A tyrosine on a helix, with an arginine as its next neighbour, marks the binding site on this transcriptional repressor from Anaerolineales. More arginines lie in nearby loops. The binder is an antibody Fv, numbered sequentially along each chain. All structures and binding effects here are computed predictions, not experimental findings.

Target: MEHPDYLRDRFRDEGRRLTTQRRLILEVLQNSERHLDVETLHERVRSRDPRVSLATIYRSLAILKDMGLVEEHSLGQEHAHYEAAQQAPHYHFICCACGRVIEFDSDLVGQAVQDFQRQYGASVTDTHLRLSGRCLQCRNLDKEQHNEA

Starting Fv: VH: EVQLQESGPSLVKPSQTLSLTCSVTGDSVTSSIWSWIRKFPGNKLEYMGYILPNGITDYHPSLKSRISITRDTSKNQHYLQLSSVTTEDTATYYCANSIDFYWGEGTLVTVSA VL: DIVLTQSPATLSVTPGDSVSLSCRASQSVDEDLHWYQQKSHESPRLLIKYVDILDSGIPSRFSGSGSGTDFTLSINSVETEDFGMYFCQQDLLNPTTFGGGTKLEIK

The two are predicted to dock like this:
Amino acid sequence: MEHPDYLRDRFRDEGRRLTTQRRLILEVLQNSERHLDVETLHERVRSRDPRVSLATIYRSLAILKDMGLVEEHSLGQEHAHYEAAQQAPHYHFICCACGRVIEFDSDLVGQAVQDFQRQYGASVTDTHLRLSGRCLQCRNLDKEQHNEA
Amino acid sequence: EVQLQESGPSLVKPSQTLSLTCSVTGDSVTSSIWSWIRKFPGNKLEYMGYILPNGITDYHPSLKSRISITRDTSKNQHYLQLSSVTTEDTATYYCANSIDFYWGEGTLVTVSA
Amino acid sequence: DIVLTQSPATLSVTPGDSVSLSCRASQSVDEDLHWYQQKSHESPRLLIKYVDILDSGIPSRFSGSGSGTDFTLSINSVETEDFGMYFCQQDLLNPTTFGGGTKLEIK
Repeated sequence: MEHPDYLRDRFRDEGRRLTTQRRLILEVLQNSERHLDVETLHERVRSRDPRVSLATIYRSLAILKDMGLVEEHSLGQEHAHYEAAQQAPHYHFICCACGRVIEFDSDLVGQAVQDFQRQYGASVTDTHLRLSGRCLQCRNLDKEQHNEA
Repeated sequence: EVQLQESGPSLVKPSQTLSLTCSVTGDSVTSSIWSWIRKFPGNKLEYMGYILPNGITDYHPSLKSRISITRDTSKNQHYLQLSSVTTEDTATYYCANSIDFYWGEGTLVTVSA
Repeated sequence: DIVLTQSPATLSVTPGDSVSLSCRASQSVDEDLHWYQQKSHESPRLLIKYVDILDSGIPSRFSGSGSGTDFTLSINSVETEDFGMYFCQQDLLNPTTFGGGTKLEIK
């Protein structure tokens, strides 16, 4: 499964490289329940790849922050903390034909979660929605070949 | 626009300490990795070391006993000190930003009696 | 230390020729291999980062390729401003190291 191809292309389009180390750093941040200082991030990354230096961590964080993939929380620049960028919940559409990913958000998903919580008295802590289908570009190609079954 | 400018003495005597300053304009000494590199006669490059945003330094093992890289955030400068120099330390010294890959103009330092 | 061996040490060409410069690492440096140009009386100038990504403002006649231990800088149709020194650098493993350089000179 070639999950990260579109992310690699995004890096390249911005004149950057999605290195193995940068992917790992982002993954560690995405899987963390809280923001991490650089020392803790470094320790967790090194448990997976012992070659990663503290310099590599800083280089990667600078790039990831510039791309909006990571947020920095500073305390006078002595104890900066980092987390994967967290926005309002957003969801993914994946084109089955070309692999394009479209990120989106919808108030209706939030409303459905609220209705579930009200009806069942539950506290929802995680919500996932993934759509699959054909993007506009692929649908236009299918339209040009409308005799295909 | 980011500019890096090295400054310091062009002539140093053996056994003395070489002290250089890198003045940074258009960027912050606490927001990147700031490095020193030198080029020997004969076109060999040596990466001497760096200072990280959190102030931690790392040095080339062959220099570790003689080198110090420090910074002054109020002046937006970082510094190289290399103690106990010999004629083999004669080189052009560069400061550089190791995240964005840009270098200062360089300064030739000659170690001679 | 990772040793980067550049070859040839000197390459004499006529403007318009196409050339390839080699950089070989003593062990894998993954994709963390960069190329610099240094002309007389100038600071090193980044040409290519991470094997094959041209830095901003670098002419498209420059390109890079390779992986792991074997890397190549290619110049298609050398121009007179291209003569000078070329260095490769790895920054995957500490200490960061440079190759010995290739001098590109007019024939």

Initially, the heavy chain gathers around target Ala55 and Tyr58, the light chain faces target Arg17, Arg22 and Arg51, and both reach Arg59. Each trial modifies the template, meaning the best design so far.

The first trial pairs heavy-chain Asn54Asp and Ile99Leu. Asn54 lies against target Tyr58 and hydrogen-bonds to it, while Ile99 touches target Arg59 and Ala62. The variant shows a predicted loss in affinity, and the template stands. The replacements keep these contacts, and Asp54 adds target His79, so the contacts do not explain the loss.

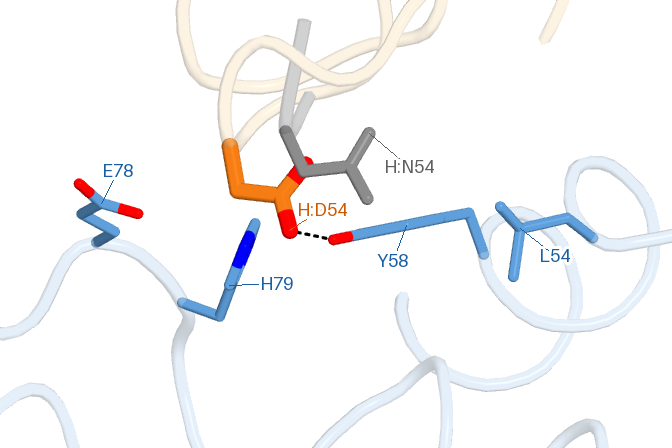
Heavy-chain Asn54Asp near target Tyr58 and His79, with the old side chain gray, the new one orange and target residues blue. Each close-up shows one of several predicted models, with close polar atoms joined by dashes; the text follows the consensus of the predictions, so the two can differ.

The second trial makes light-chain Val51Ile and Asn94Asp, at positions that graze target Arg17 and Ser53, respectively. The pair likely makes a tighter binder, and both substitutions enter the template. Both positions remain peripheral, but light-chain Glu31 now touches target Thr19 and hydrogen-bonds to Thr20. The benefit may be indirect and cannot be assigned to either substitution alone.

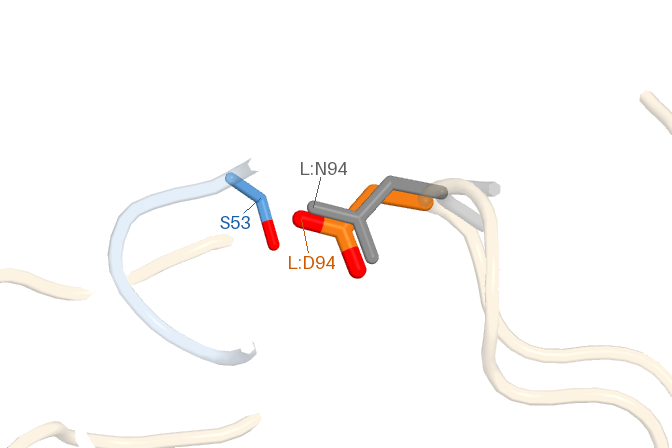
Light-chain Asn94Asp with target Ser53.

The third trial combines heavy-chain Asn54Asp with light-chain Asp91Glu. In this template Asn54 rests on target Tyr58, while Asp91 meets target Arg59 through packing, a backbone hydrogen bond and a salt bridge. The modelled effect on binding is negligible, and neither is kept. Asp54 hydrogen-bonds to Tyr58 and touches target His79, whereas Glu91 retains only the salt bridge, so gains and losses may cancel.

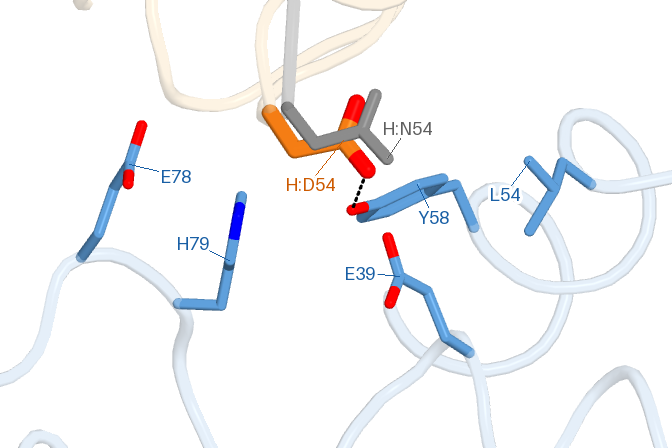
Heavy-chain Asn54Asp among target Glu39, Leu54, Tyr58, Glu78 and His79.

The fourth trial, heavy-chain Pro53Glu, replaces a CDR-H2 proline lying against target Tyr58. The prediction is strongly unfavorable, so proline stays. The variant cannot be placed reliably on the target, leaving its contacts unknown. Proline's compact, rigid ring may help shape this loop.

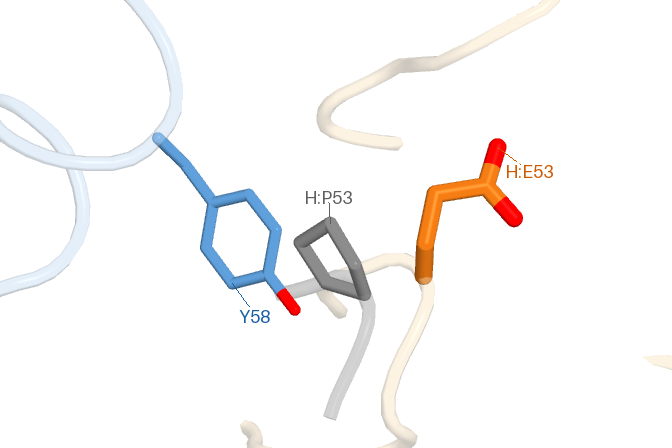
Heavy-chain Pro53Glu with target Tyr58.

In the fifth trial, heavy-chain Ile99Glu puts an acid where CDR-H3 touches target Arg59 and Ala62. The interface is expected to bind worse, and the substitution is dropped. Glu99 touches Arg59 without forming a salt bridge and loses Ala62, while light-chain Glu31 trades its threonine contacts for a salt bridge to target Arg17. Nonpolar packing seems to suit this position better than an opposite charge.

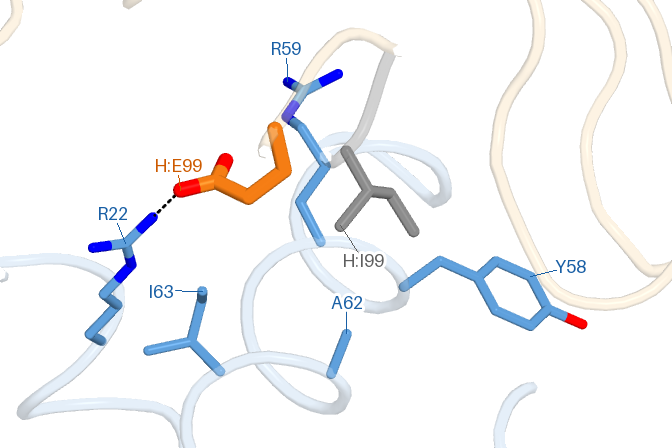
Heavy-chain Ile99Glu near target Arg59, Ala62 and Ile63.

The sixth trial, light-chain Thr96Tyr, enlarges a CDR-L3 residue that has no consistent contact with the target. It is a probable improvement and joins the template. Tyr96 hydrogen-bonds to target Arg59, apparently spanning a gap that threonine cannot. This seems to outweigh the loss of a hydrogen bond between light-chain Asp30 and target Gln21.

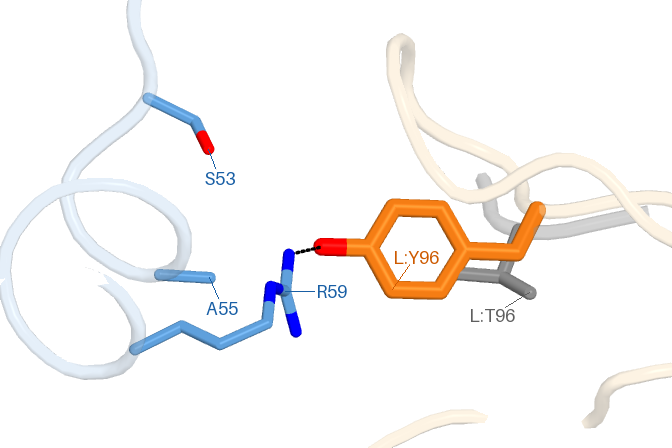
Light-chain Thr96Tyr with target Ser53, Ala55 and Arg59.

The seventh trial makes light-chain Tyr50Phe and Asp52Thr in CDR-L2. Tyr50 lies against target Arg17, Thr19 and Arg22, with a backbone hydrogen bond to Arg17 and another hydrogen bond to Arg22. Asp52 forms a salt bridge with Arg17. Computed affinity falls, and the template is unchanged. Phe50 loses only the bond to Arg22, and Thr52 offers a hydrogen bond in place of the salt bridge. The missing hydroxyl, the missing charge or both could be responsible.

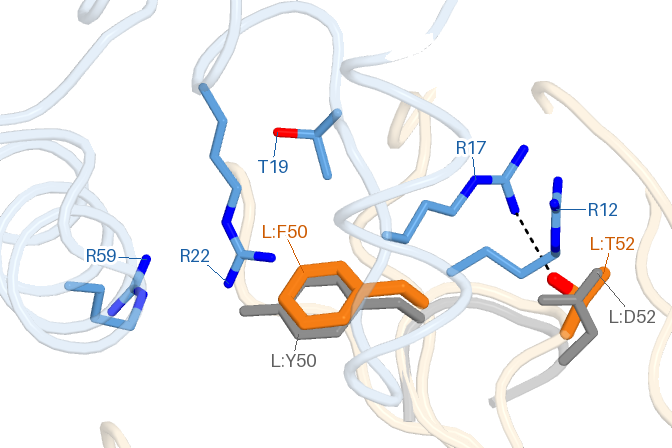
Light-chain Tyr50Phe and Asp52Thr near target Arg17, Thr19 and Arg22.

The eighth trial, light-chain Asp32Asn, removes a charge that only brushes target Thr19 and Gln21. The binder is likely neither appreciably tighter nor looser, so the template keeps aspartate. Asn32 merely skims Gln21, which may explain the indifference.

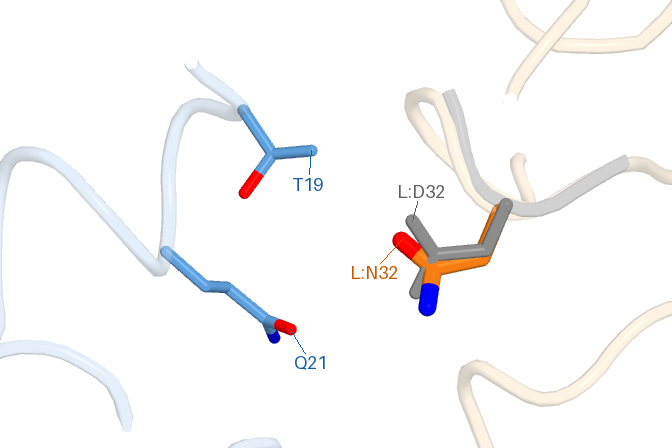
Light-chain Asp32Asn with target Thr19 and Gln21.

The ninth trial repeats light-chain Asp32Asn together with light-chain Asp91Asn. Asp32 is marginal, but Asp91 has a salt bridge and a backbone hydrogen bond to target Arg59. The predicted effect is favorable, and both enter the template. Asn91 hardly reaches Arg59, yet light-chain Asn32 and Asp30 now hydrogen-bond to target Gln21, and light-chain Leu92 settles against it. Since Asp32Asn alone does little, Asp91Asn appears to make the difference, by itself or in partnership. Removing acidic charge may let the loops close around Gln21.

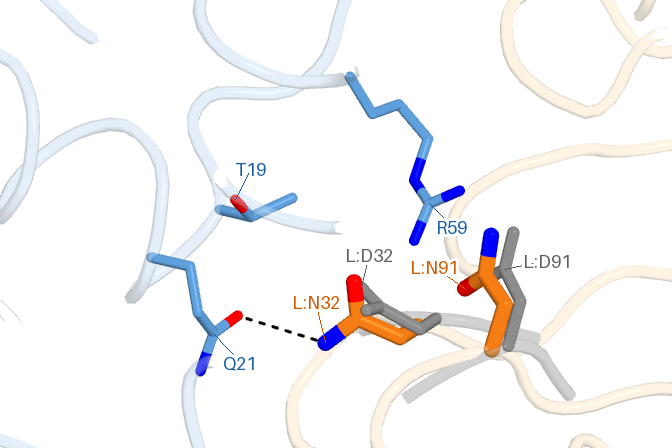
Light-chain Asp91Asn and Asp32Asn with target Thr19, Gln21 and Arg59.

The tenth trial, heavy-chain Tyr50Asp, exchanges a ring resting on target Ala55 for a short acid. The modelled interface binds far worse, and tyrosine is retained. Asp50 finds no lasting contact, and light-chain Asp30, Asn32 and Leu92 lose those interactions with target Gln21. The ring probably both covers the alanine and helps position the Fv.

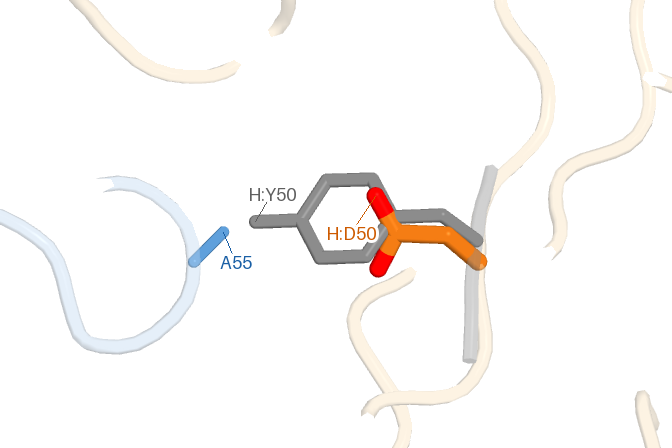
Heavy-chain Tyr50Asp with target Ala55.

The eleventh trial makes heavy-chain Ile33Val and Leu52Val. Both original residues touch target Ala55 and Tyr58, with Ile33 also reaching target Arg59 and Leu52 reaching target Leu54. The result is a probable wash, and neither is adopted. Val33 keeps only Ala55, Val52 keeps Leu54 and Tyr58, and heavy-chain Ile56 now touches Leu54. New contacts may compensate for the shorter side chains.

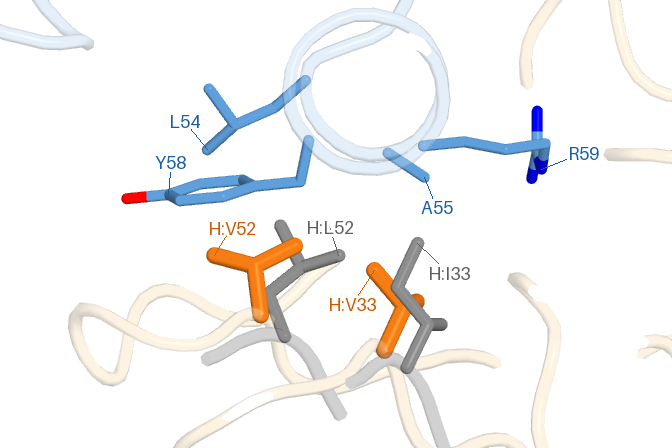
Heavy-chain Leu52Val and Ile33Val with target Leu54, Ala55, Tyr58 and Arg59.

The twelfth trial pairs heavy-chain Asn54Ser and Ile99Leu. Asn54 provides packing and a hydrogen bond at target Tyr58, and Ile99 contacts target Arg59 and Ala62. The variant loses predicted affinity and is set aside. Ser54 keeps the bond without the packing, while Leu99 keeps both partners. Both trials containing Ile99Leu fare worse, suggesting that isoleucine's branching matters, although neither isolates it.

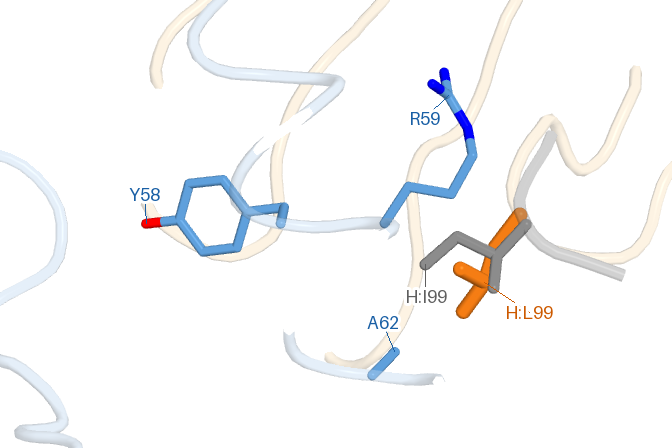
Heavy-chain Ile99Leu with target Tyr58, Arg59 and Ala62.

The thirteenth trial, heavy-chain Pro53Phe, puts an aromatic ring where proline meets target Tyr58. It likely makes a much looser binder than the template and is discarded. Phe53 touches Tyr58 and target Ala62, but heavy-chain Ile99 loses Ala62. Crowding may contribute, though the similar result with glutamate points to a need for proline's own geometry.

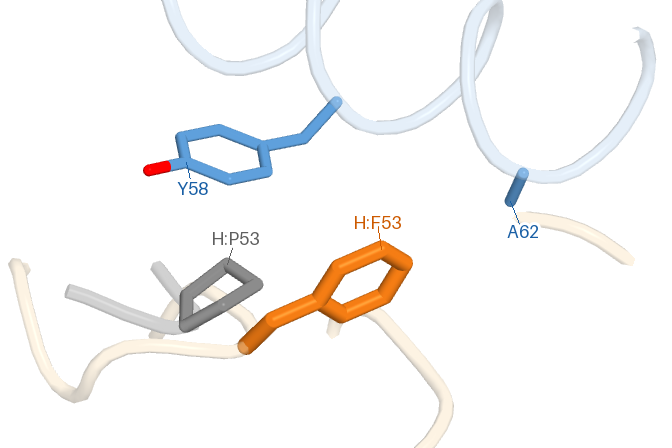
Heavy-chain Pro53Phe with target Tyr58 and Ala62.

The fourteenth trial makes light-chain Glu31Lys and Asn32His. Glu31 touches target Arg17 and Thr19 and hydrogen-bonds to the side chain and backbone of target Thr20, while Asn32 bonds to target Gln21. The computed effect is strongly unfavorable, and neither is kept. His32 preserves its bond, but Lys31 loses Arg17 and Thr20 and approaches target Arg23. Light-chain Asp30 shifts to Thr20, giving up its bonds to target Gln21 and Arg51. Charge reversal is the likelier cause, though histidine may share in it.

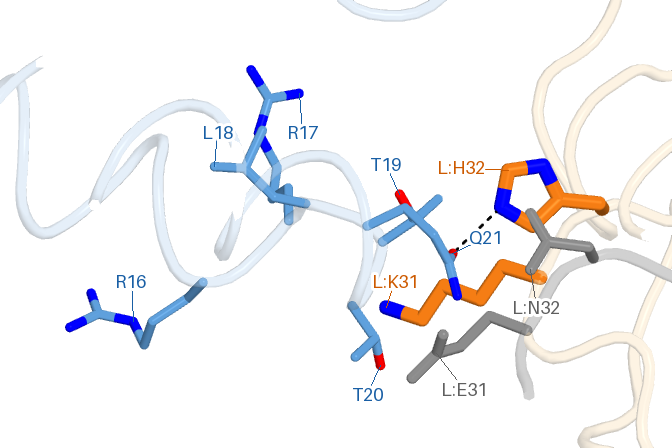
Light-chain Glu31Lys and Asn32His with target Arg17, Thr19, Thr20 and Gln21.

The best design is the template from the ninth trial, carrying light-chain Asp32Asn, Val51Ile, Asp91Asn, Asn94Asp and Thr96Tyr with the original heavy chain. Its interface is modelled with confidence, and it is predicted to bind far better than the starting Fv.

Final Fv: VH: EVQLQESGPSLVKPSQTLSLTCSVTGDSVTSSIWSWIRKFPGNKLEYMGYILPNGITDYHPSLKSRISITRDTSKNQHYLQLSSVTTEDTATYYCANSIDFYWGEGTLVTVSA VL: DIVLTQSPATLSVTPGDSVSLSCRASQSVDENLHWYQQKSHESPRLLIKYIDILDSGIPSRFSGSGSGTDFTLSINSVETEDFGMYFCQQNLLDPYTFGGGTKLEIK

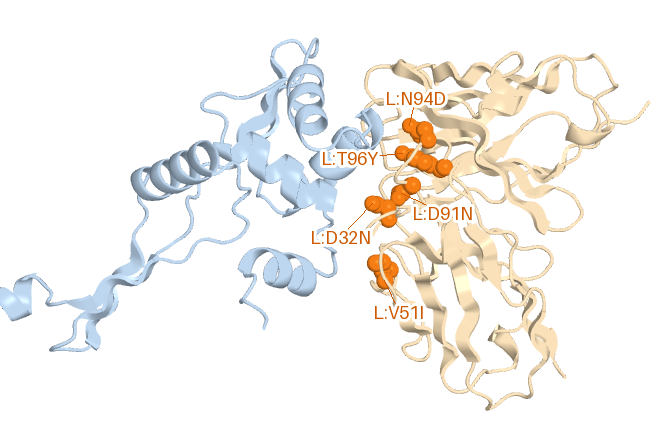
The final complex, with the target pale blue, the binder pale orange and side chains that differ from the start as orange spheres.

The predictions favor a largely nonpolar fit against the target helix bearing Ala55, Tyr58 and Ala62. Heavy-chain Tyr50 supplies an aromatic ring, Pro53 a rigid one and Ile99 a branched aliphatic group, with Asn54 hydrogen-bonding to target Tyr58. Heavy-chain positions 33 and 52 tolerate valine.

From the light chain, they favor well-placed polar groups: Glu31 at target Thr20, Tyr50 and Asp52 at target Arg22 and Arg17, and Tyr96 reaching target Arg59. Neutral amides at light-chain positions 32 and 91 are preferred as a pair. The changes to avoid are replacing heavy-chain Pro53, putting acids at heavy-chain positions 50 or 99, removing both the hydroxyl and the charge at light-chain positions 50 and 52, and probably placing a positive charge at light-chain position 31. Even on this arginine-rich surface, the predicted value of an acid depends on where it sits.